Q: What is the target, and where is its site?

A: It is a cyanobacterial protein containing a DUF4388 domain. The site is mostly helical, with neighbouring strands and loops, and mixes aromatic side chains with basic and polar ones.

Q: The target sequence is: MKQENELPFGSDILADLQRGKLMIVNARKRNGLILYKDFHAEFAGPGSAVGGSFDMACQRVLPVGNFSLLEPESDEDRQKAYLIRRQWIRFTKQVTDEPQPIQRAQKILTQFEAFFDAQTVAQMPDEAFARLVGVLPQTVHMVRRSGGDSDGSRR

The starting minibinder, 69 residues long, is: MELLFTLFAFARFLGVSDDDIDEVARKVRRSDGAMSPREVLDELARRLPDRNEDNIEILEEVLEIYEDQ

Structure prediction before any mutation:
């Protein structure tokens, strides 16, 4: 399995983002990057551009899943990746349109479990989800504890 | 084909199960290239647990991004 433009090991993702380097989340893998910003976070899913003008203000990153970044090979690659990143932003924004914080937290957790799996989501911090959908980390914590009980009784 | 993988990623986030994704992928393989991207999108849309215009539009805009080049 080879991805010739795949970024190697050990690269400092955050430093690269803060320099404005443009990278692409590998579309072929179940993966993504959570980008922490001043008061929120964003999820860059498969195919997304990260870096460039989107992410110079990024303060912290959390790779999720089978994480892989690619270097863009053309201006066309960059343009598609920018547009796909906007689709992931639009997707996440639909969750924030839910007015009830508990329902926003439940919705984002359900969506991440559907894409990744329960184990991956269980390892993600409450803060990541809280920043993604504009709720308190305690709201996420309460939903995860309640959902775990419910998930245990249904399947 | 990046389009297909990207459509599947969004569909999974929208709640299409892995079994349904695998079934659509099998249909694509059996078609030997005869199944258009629009037909793939229609198969995914049929399998959305929450079939609303916003969810379908997400998939359609992914398709448009790749087709507009």
């Amino acid at each position: 399995m080879k991805q010739e433009n795949e970024l190697p090991f050990g690269s400092d993702i955050l430093a690269d983002l803060q320099r404005g380097k443009l990278m692409i989340v590998n579309a072929r893998k179940r993966n993504g990057l959570i980008l922490y910003k001043d008061f929120h976070a964003e999820f860059a899913g498969p195919g997304s551009a990260v870096g460039g003008s989107f992410d110079m203000a990024c303060q912290r990153v959390l790779p999720v899943g089978n994480f892989s970044l690619l270097e863009p090979e053309s201006d066309e690659d960059r343009q598609k990746a920018y547009l796909i990143r906007r689709q992931w932003i639009r997707f996440t924004k639909q969750v924030t349109d839910e007015p009830q914080p508990i329902q926003r937290a439940q919705k984002i957790l359900t969506q991440f479990e559907a894409f990744f799996d329960a184990q991956t989501v269980a390892q993600m911090p409450d803060e990541a989800f809280a920043r993604l959908v504009g709720v308190l980390p305690q709201t996420v914590h309460m939903v995860r504890r309640s959902g775990g009980d419910s998930d245990g009784s249904r399947r | 084909m990046e389009l297909l993988f990207t459509l599947f990623a969004f569909a999974r986030f929208l709640g299409v199960s892995d079994d349904d994704i695998d079934e659509v992928a099998r249909k694509v393989r059996r078609s030997d290239g005869a199944m258009s991207p629009r037909e793939v999108l229609d198969e995914l849309a049929r399998r959305l647990p929450d079939r609303n215009e916003d969810n379908i539009e997400i998939l359609e805009e992914v398709l448009e991004i790749y087709e507009d080049q």

What kind of evidence is there?

A: All structures and binding effects here are computed, not observed. Substitutions are always in the binder, and the residues they contact belong to the target.

Q: In the binder's first helix, E2 grazes A27 and R28, and F5 rests on R28. Would E2D with F5I hurt its grip?

A: Yes, predicted binding weakens, so the start remains the running best. D2 grazes only R28, and I5 stays on R28. The binder's T6 loses I84, which may contribute.

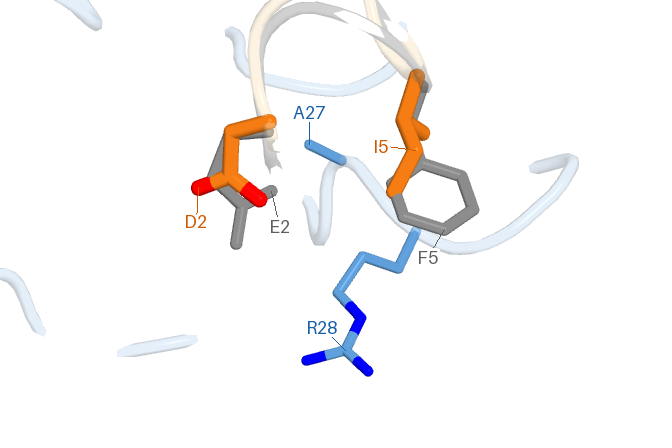
E2D and F5I near A27 and R28, with old side chains gray, new ones orange and target residues blue. The close-ups each come from a single predicted structure, whose polar contacts are dashed; only those that persist from model to model count as bonds in the text.

Q: F13 sits among F43, W88, F91, Q111, F112 and F115; M35, in a loop, has no steady partner. Is F13M with M35I an upgrade or a downgrade?

A: A predicted upgrade, and the new running best. M13 keeps the same partners, and I35 makes no lasting contact. Flexible methionine may fit this aromatic pocket better, though neither substitution is tested alone.

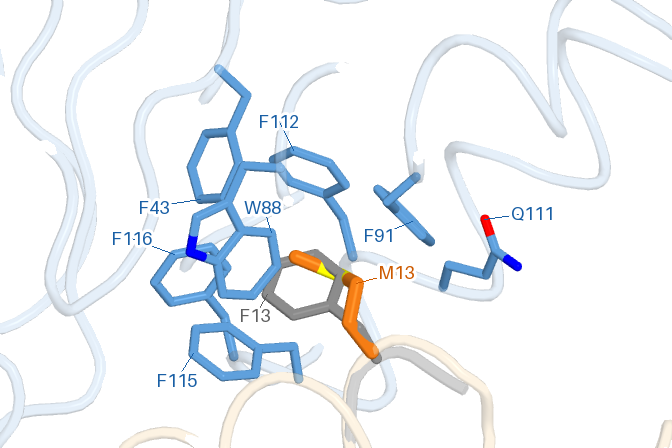
F13M among F43, W88, F91, Q111, F112 and F115.

Q: D18, in helix 2, forms a salt bridge with R30, and E57, in helix 4, forms one with R90. How do D18P and E57R affect the bound state?

A: It is greatly destabilised in the prediction, and both are dropped. The bridges vanish, and R57 puts positive charge beside R90. Lost attraction and added repulsion probably combine.

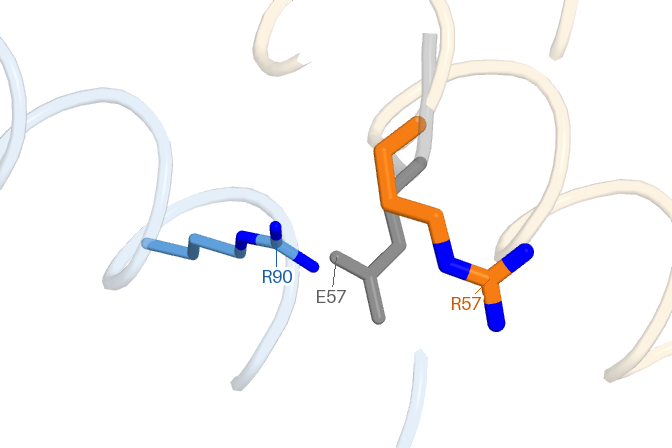
E57R beside R90.

Q: R12 lies against F115 and the like-charged R30, while M13 fills the pocket. Would R12Q with M13F hurt binding?

A: Yes, it is expected to weaken, so neither stays. Q12 hydrogen-bonds to R30 and F13 keeps the pocket contacts, but the binder's D18 loses its bridge and its A9 leaves P46. The returning ring may shift the helix.

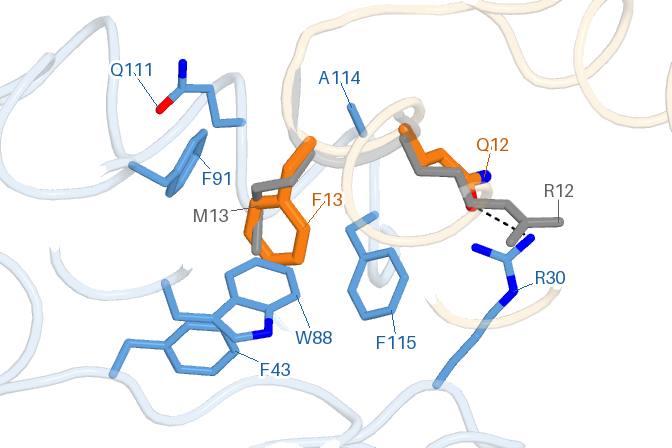
R12Q and M13F near R30, W88, F91 and F115.

Q: F5 lies on R28, and T6 on I84. Upgrade or downgrade for F5D with T6V?

A: A computed upgrade, making this the running best. D5 touches both A27 and R28, and V6 keeps I84. An acid plausibly suits the arginine's surroundings, and valine the greasy isoleucine, but their contributions cannot be separated.

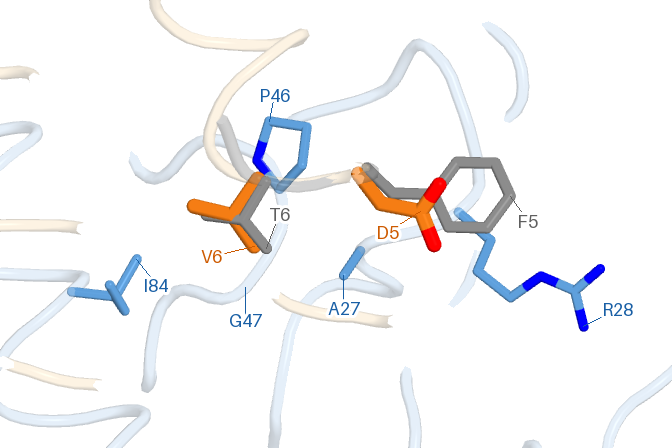
F5D and T6V near A27, R28 and I84.

Q: F10 presses against Q87 and W88; the loop residue N52 skims Q94. What do F10M and N52V do to the bound state?

A: Its predicted stability hardly changes, so the running best stands. M10 adds F91, while V52 has no steady partner. The binder's M13 loses F91 and its I58 loses a backbone hydrogen bond to Q87, perhaps cancelling the gain.

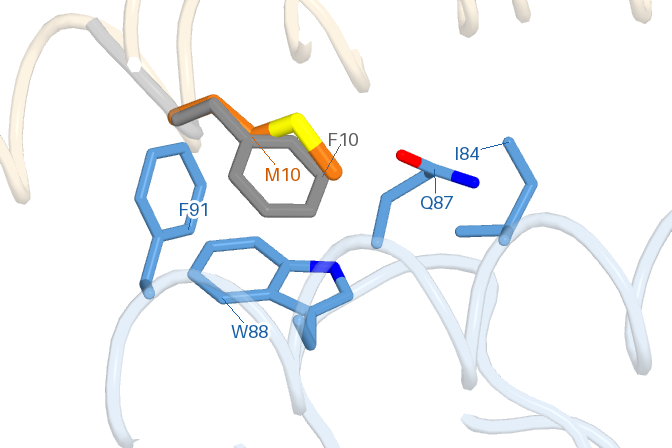
F10M near Q87, W88 and F91.

Q: E2 now touches A27, and E61, in helix 4, touches Q87. Would E2V with E61D loosen the grip?

A: No, predicted binding holds steady, and neither is kept. V2 only brushes A27, while D61 trades Q87 for a salt bridge with R90. Exposed bridges often add little, since water competes for the charges.

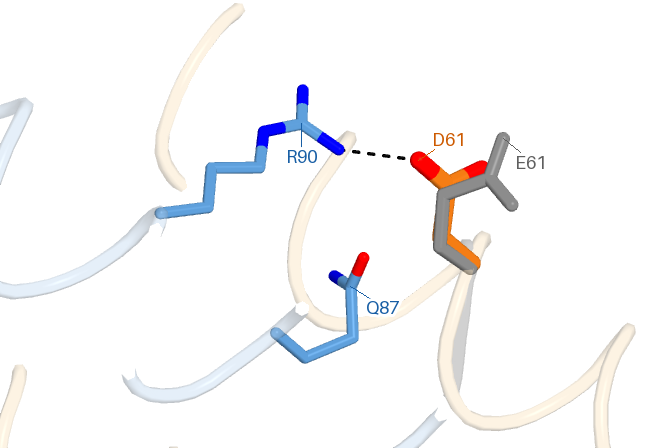
E61D near Q87 and R90.

Q: L14, in helix 1, leans on F91. Is L14F an upgrade or a downgrade?

A: An upgrade in the model, and it joins the running best. Yet F14 only grazes F91 and Q111, and the binder's N55 and I58 lose hydrogen bonds to Q94 and Q87. The contacts do not explain the gain.

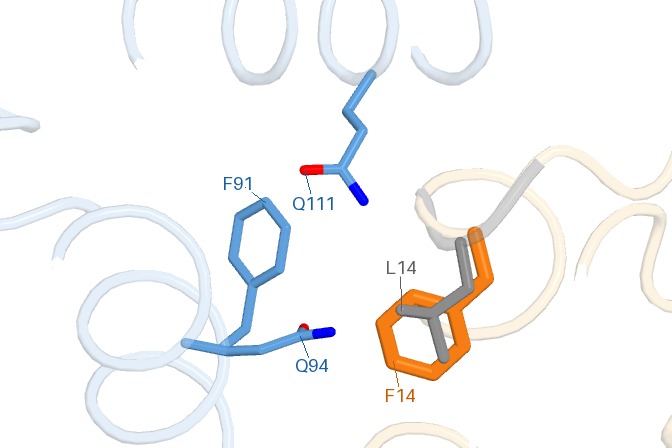
L14F near F91, Q94 and Q111.

Q: D5 meets A27 and R28, and F10 meets Q87 and W88. How does the bound state respond to D5H with F10R?

A: It is predicted to be far less stable, and both are discarded. No reliable pose emerges. Burying arginine's charge against W88 is a plausible cause, though H5 may share the blame.

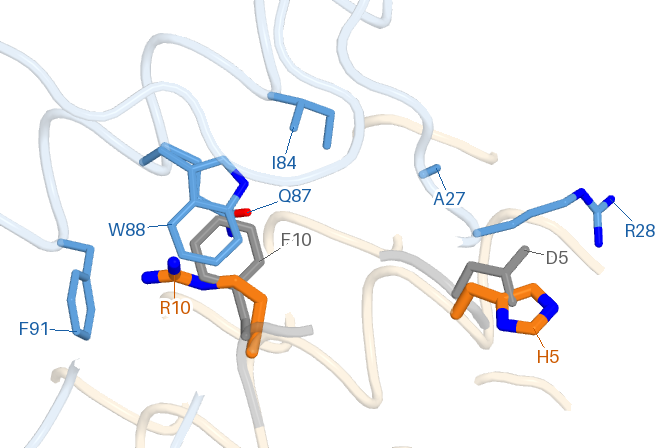
D5H and F10R near A27, R28, Q87 and W88.

Q: R12 still lies against R30 and F115. Would R12V hurt binding?

A: No, it should hold steady, and R12 stays. V12 keeps both partners, adds A114 and removes the repulsion. Losses elsewhere, including the binder's I58 leaving F91, may offset that.

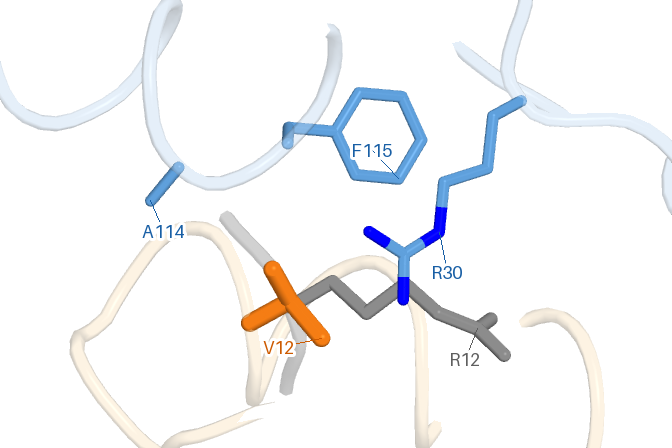
R12V near R30, A114 and F115.

Q: M13 occupies the aromatic pocket, and E57 pairs with R90. Is M13I with E57V an upgrade or a downgrade?

A: Neither; a predicted sideways move, not carried forward. I13 keeps the pocket contacts except F43, and V57 scarcely reaches R90. That salt bridge appears dispensable here.

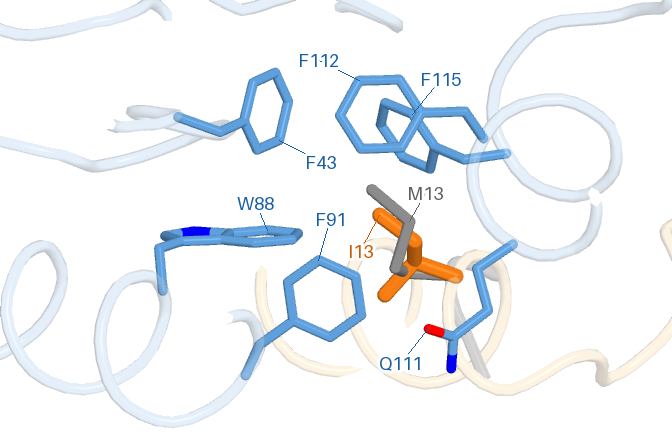
M13I among F43, W88, F91, F112 and F115.

Q: In helix 4, I58 contacts R90 and F91, and I65 covers K80, L83 and I84. What is the impact of I58F with I65A?

A: The modelled bound state is about as stable, so neither is adopted. F58 keeps its partners and adds a backbone hydrogen bond to R90, while A65 retains only L83. Gain and loss may balance.

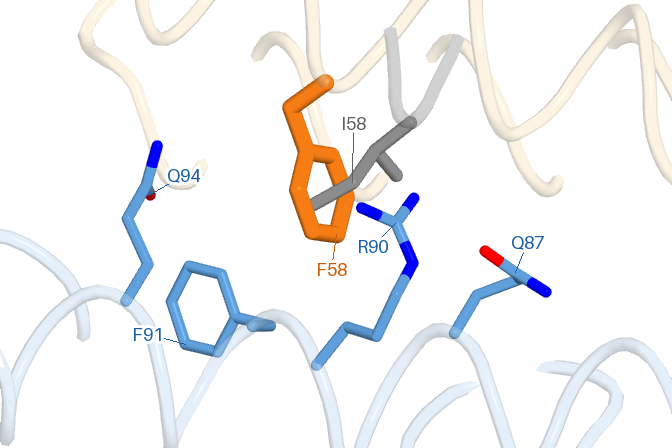
I58F near R90 and F91.

Q: E61 rests on Q87, and the terminal Q69 on E76 and K80. Would E61V with Q69R weaken the hold?

A: No, computed binding is about level, and the running best is unchanged. V61 still touches Q87, while R69 has no stable contact. Neither the acid nor the terminal contacts seem essential.

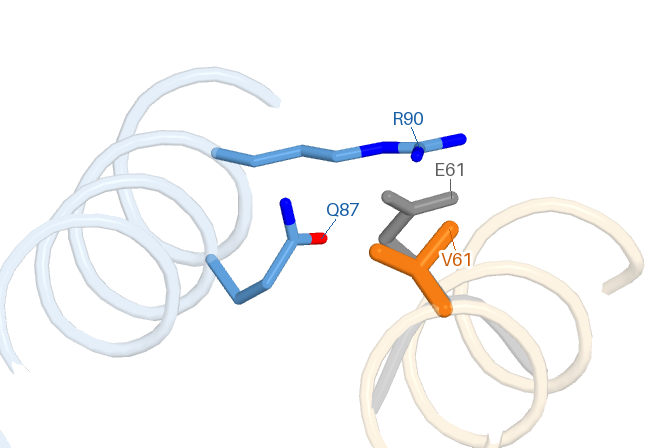
E61V near Q87 and R90.

Q: F10 lies across Q87 and W88. Is F10A an upgrade or a downgrade?

A: A predicted downgrade, so F10 remains. A10 loses Q87 and hardly reaches W88. Since methionine is tolerated, this spot probably needs hydrophobic bulk more than a ring.

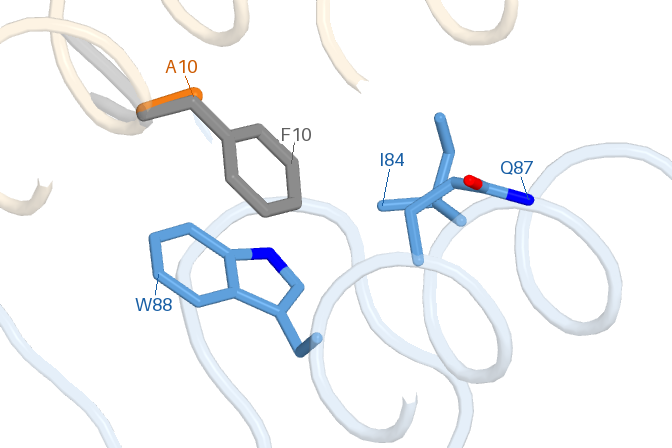
F10A near Q87 and W88.

Q: N55, in helix 4, makes only glancing contact with Q94. How does N55S affect the bound state?

A: It is essentially unaltered in the prediction, and N55 stays. S55 hydrogen-bonds to Q94, which may merely replace bonds to water.

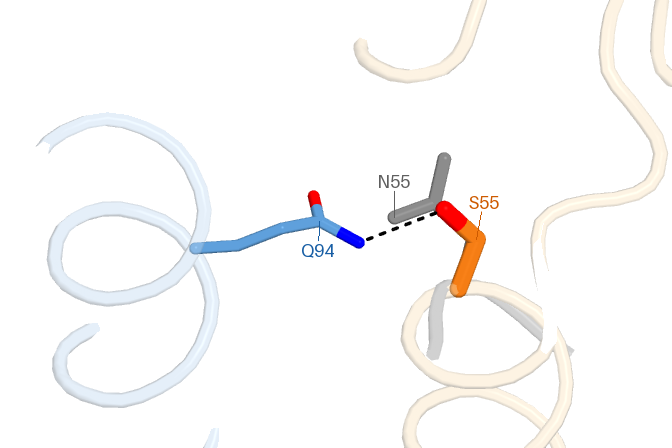
N55S beside Q94.

Q: A9, in helix 1, nestles against P46, W88 and F115; D54, in helix 4, touches Q94. Would A9Y with D54E hurt the grip?

A: No, it is expected to hold, and neither is taken up. Y9 leaves W88, reaches K29 and R30, and hydrogen-bonds to R30's backbone. E54 keeps Q94 but nears the like-charged D97, and the binder's D5 loses its contacts. These shifts may even out.

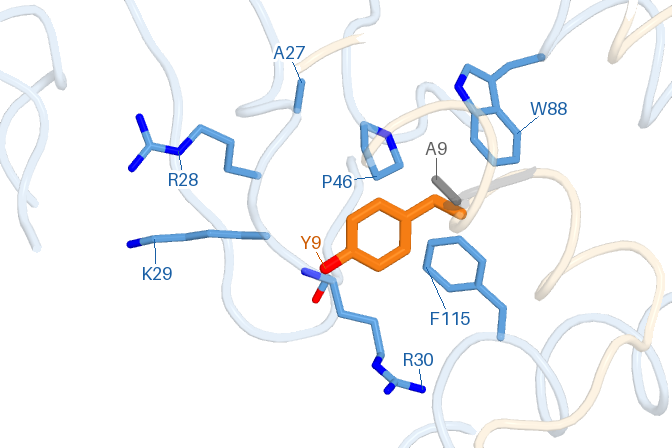
A9Y near K29, R30, P46, W88 and F115.

Q: D5 sits against A27 and R28. Upgrade or downgrade for D5S?

A: Neither, by prediction, so D5 stays. S5 touches only R28, suggesting that negative charge is not required here.

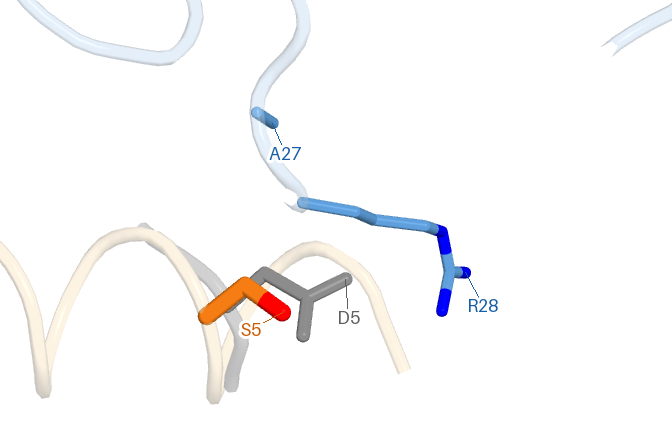
D5S near A27 and R28.

Q: D18 pairs with R30, and E61 touches Q87. What do D18E and E61D do to the bound state?

A: Its computed stability barely moves, and the running best stands. E18 preserves the bridge, and D61 again pairs with R90. Either acid seems to serve at both positions.

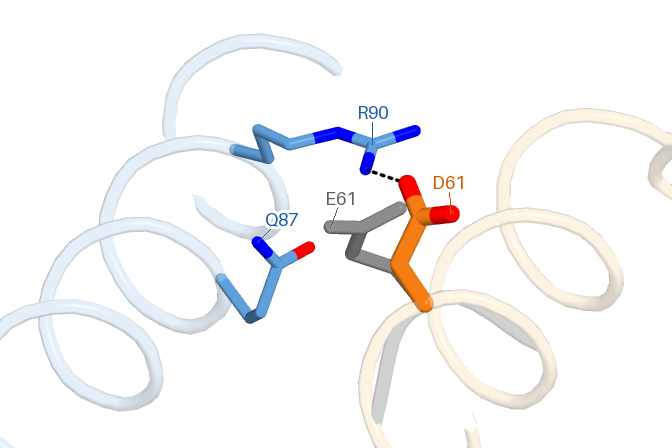
E61D beside Q87 and R90.

Q: D54 contacts Q94, and E61 contacts Q87. Would D54Y with E61T hurt binding?

A: Yes, predicted binding is far weaker, and both are rejected. The pose is too uncertain to read contacts from. Position 61 tolerates aspartate and valine, so suspicion falls on the bulky Y54, without proof.

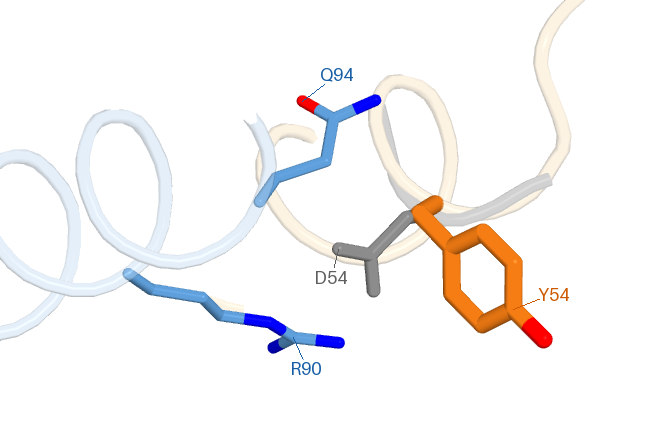
D54Y near R90 and Q94, with the variant laid onto the earlier design's pose.

Q: Which design is best overall?

A: The one carrying F5D, T6V, F13M, L14F and M35I. It has a confidently modelled interface and is predicted to bind far better than the start.

Its sequence is: MELLDVLFAFARMFGVSDDDIDEVARKVRRSDGAISPREVLDELARRLPDRNEDNIEILEEVLEIYEDQ

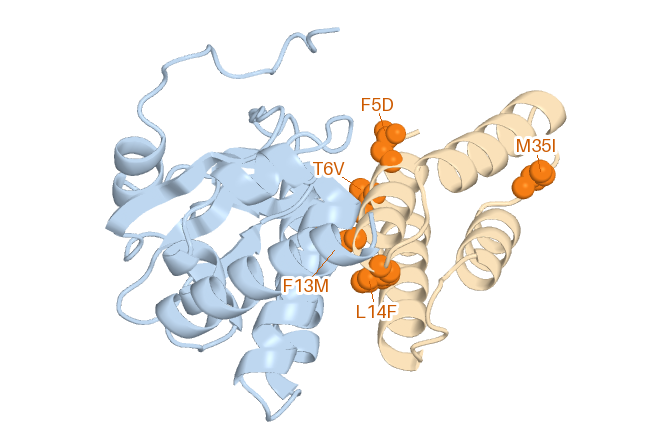
The final complex, target pale blue and binder pale orange, with side chains that differ from the start as orange spheres.

Q: What does this target want from a binder?

A: The predictions favor a hydrophobic face on the binder's first helix: methionine or isoleucine at 13 in the aromatic pocket, a large nonpolar residue at 10 against W88, and phenylalanine at 14. Valine at 6 suits I84, and a small polar residue at 5 suits R28. In helix 4, the binder's I58, V62, I65 and Y66 cover the target helix from K80 to F91.

At the rim, they favor keeping an acid at 18 facing R30, while extra polar contacts bring little. They disfavor alanine at 10. Arginine at 10 or 57, proline at 18 and tyrosine at 54 are also best avoided, although each appears only alongside another substitution.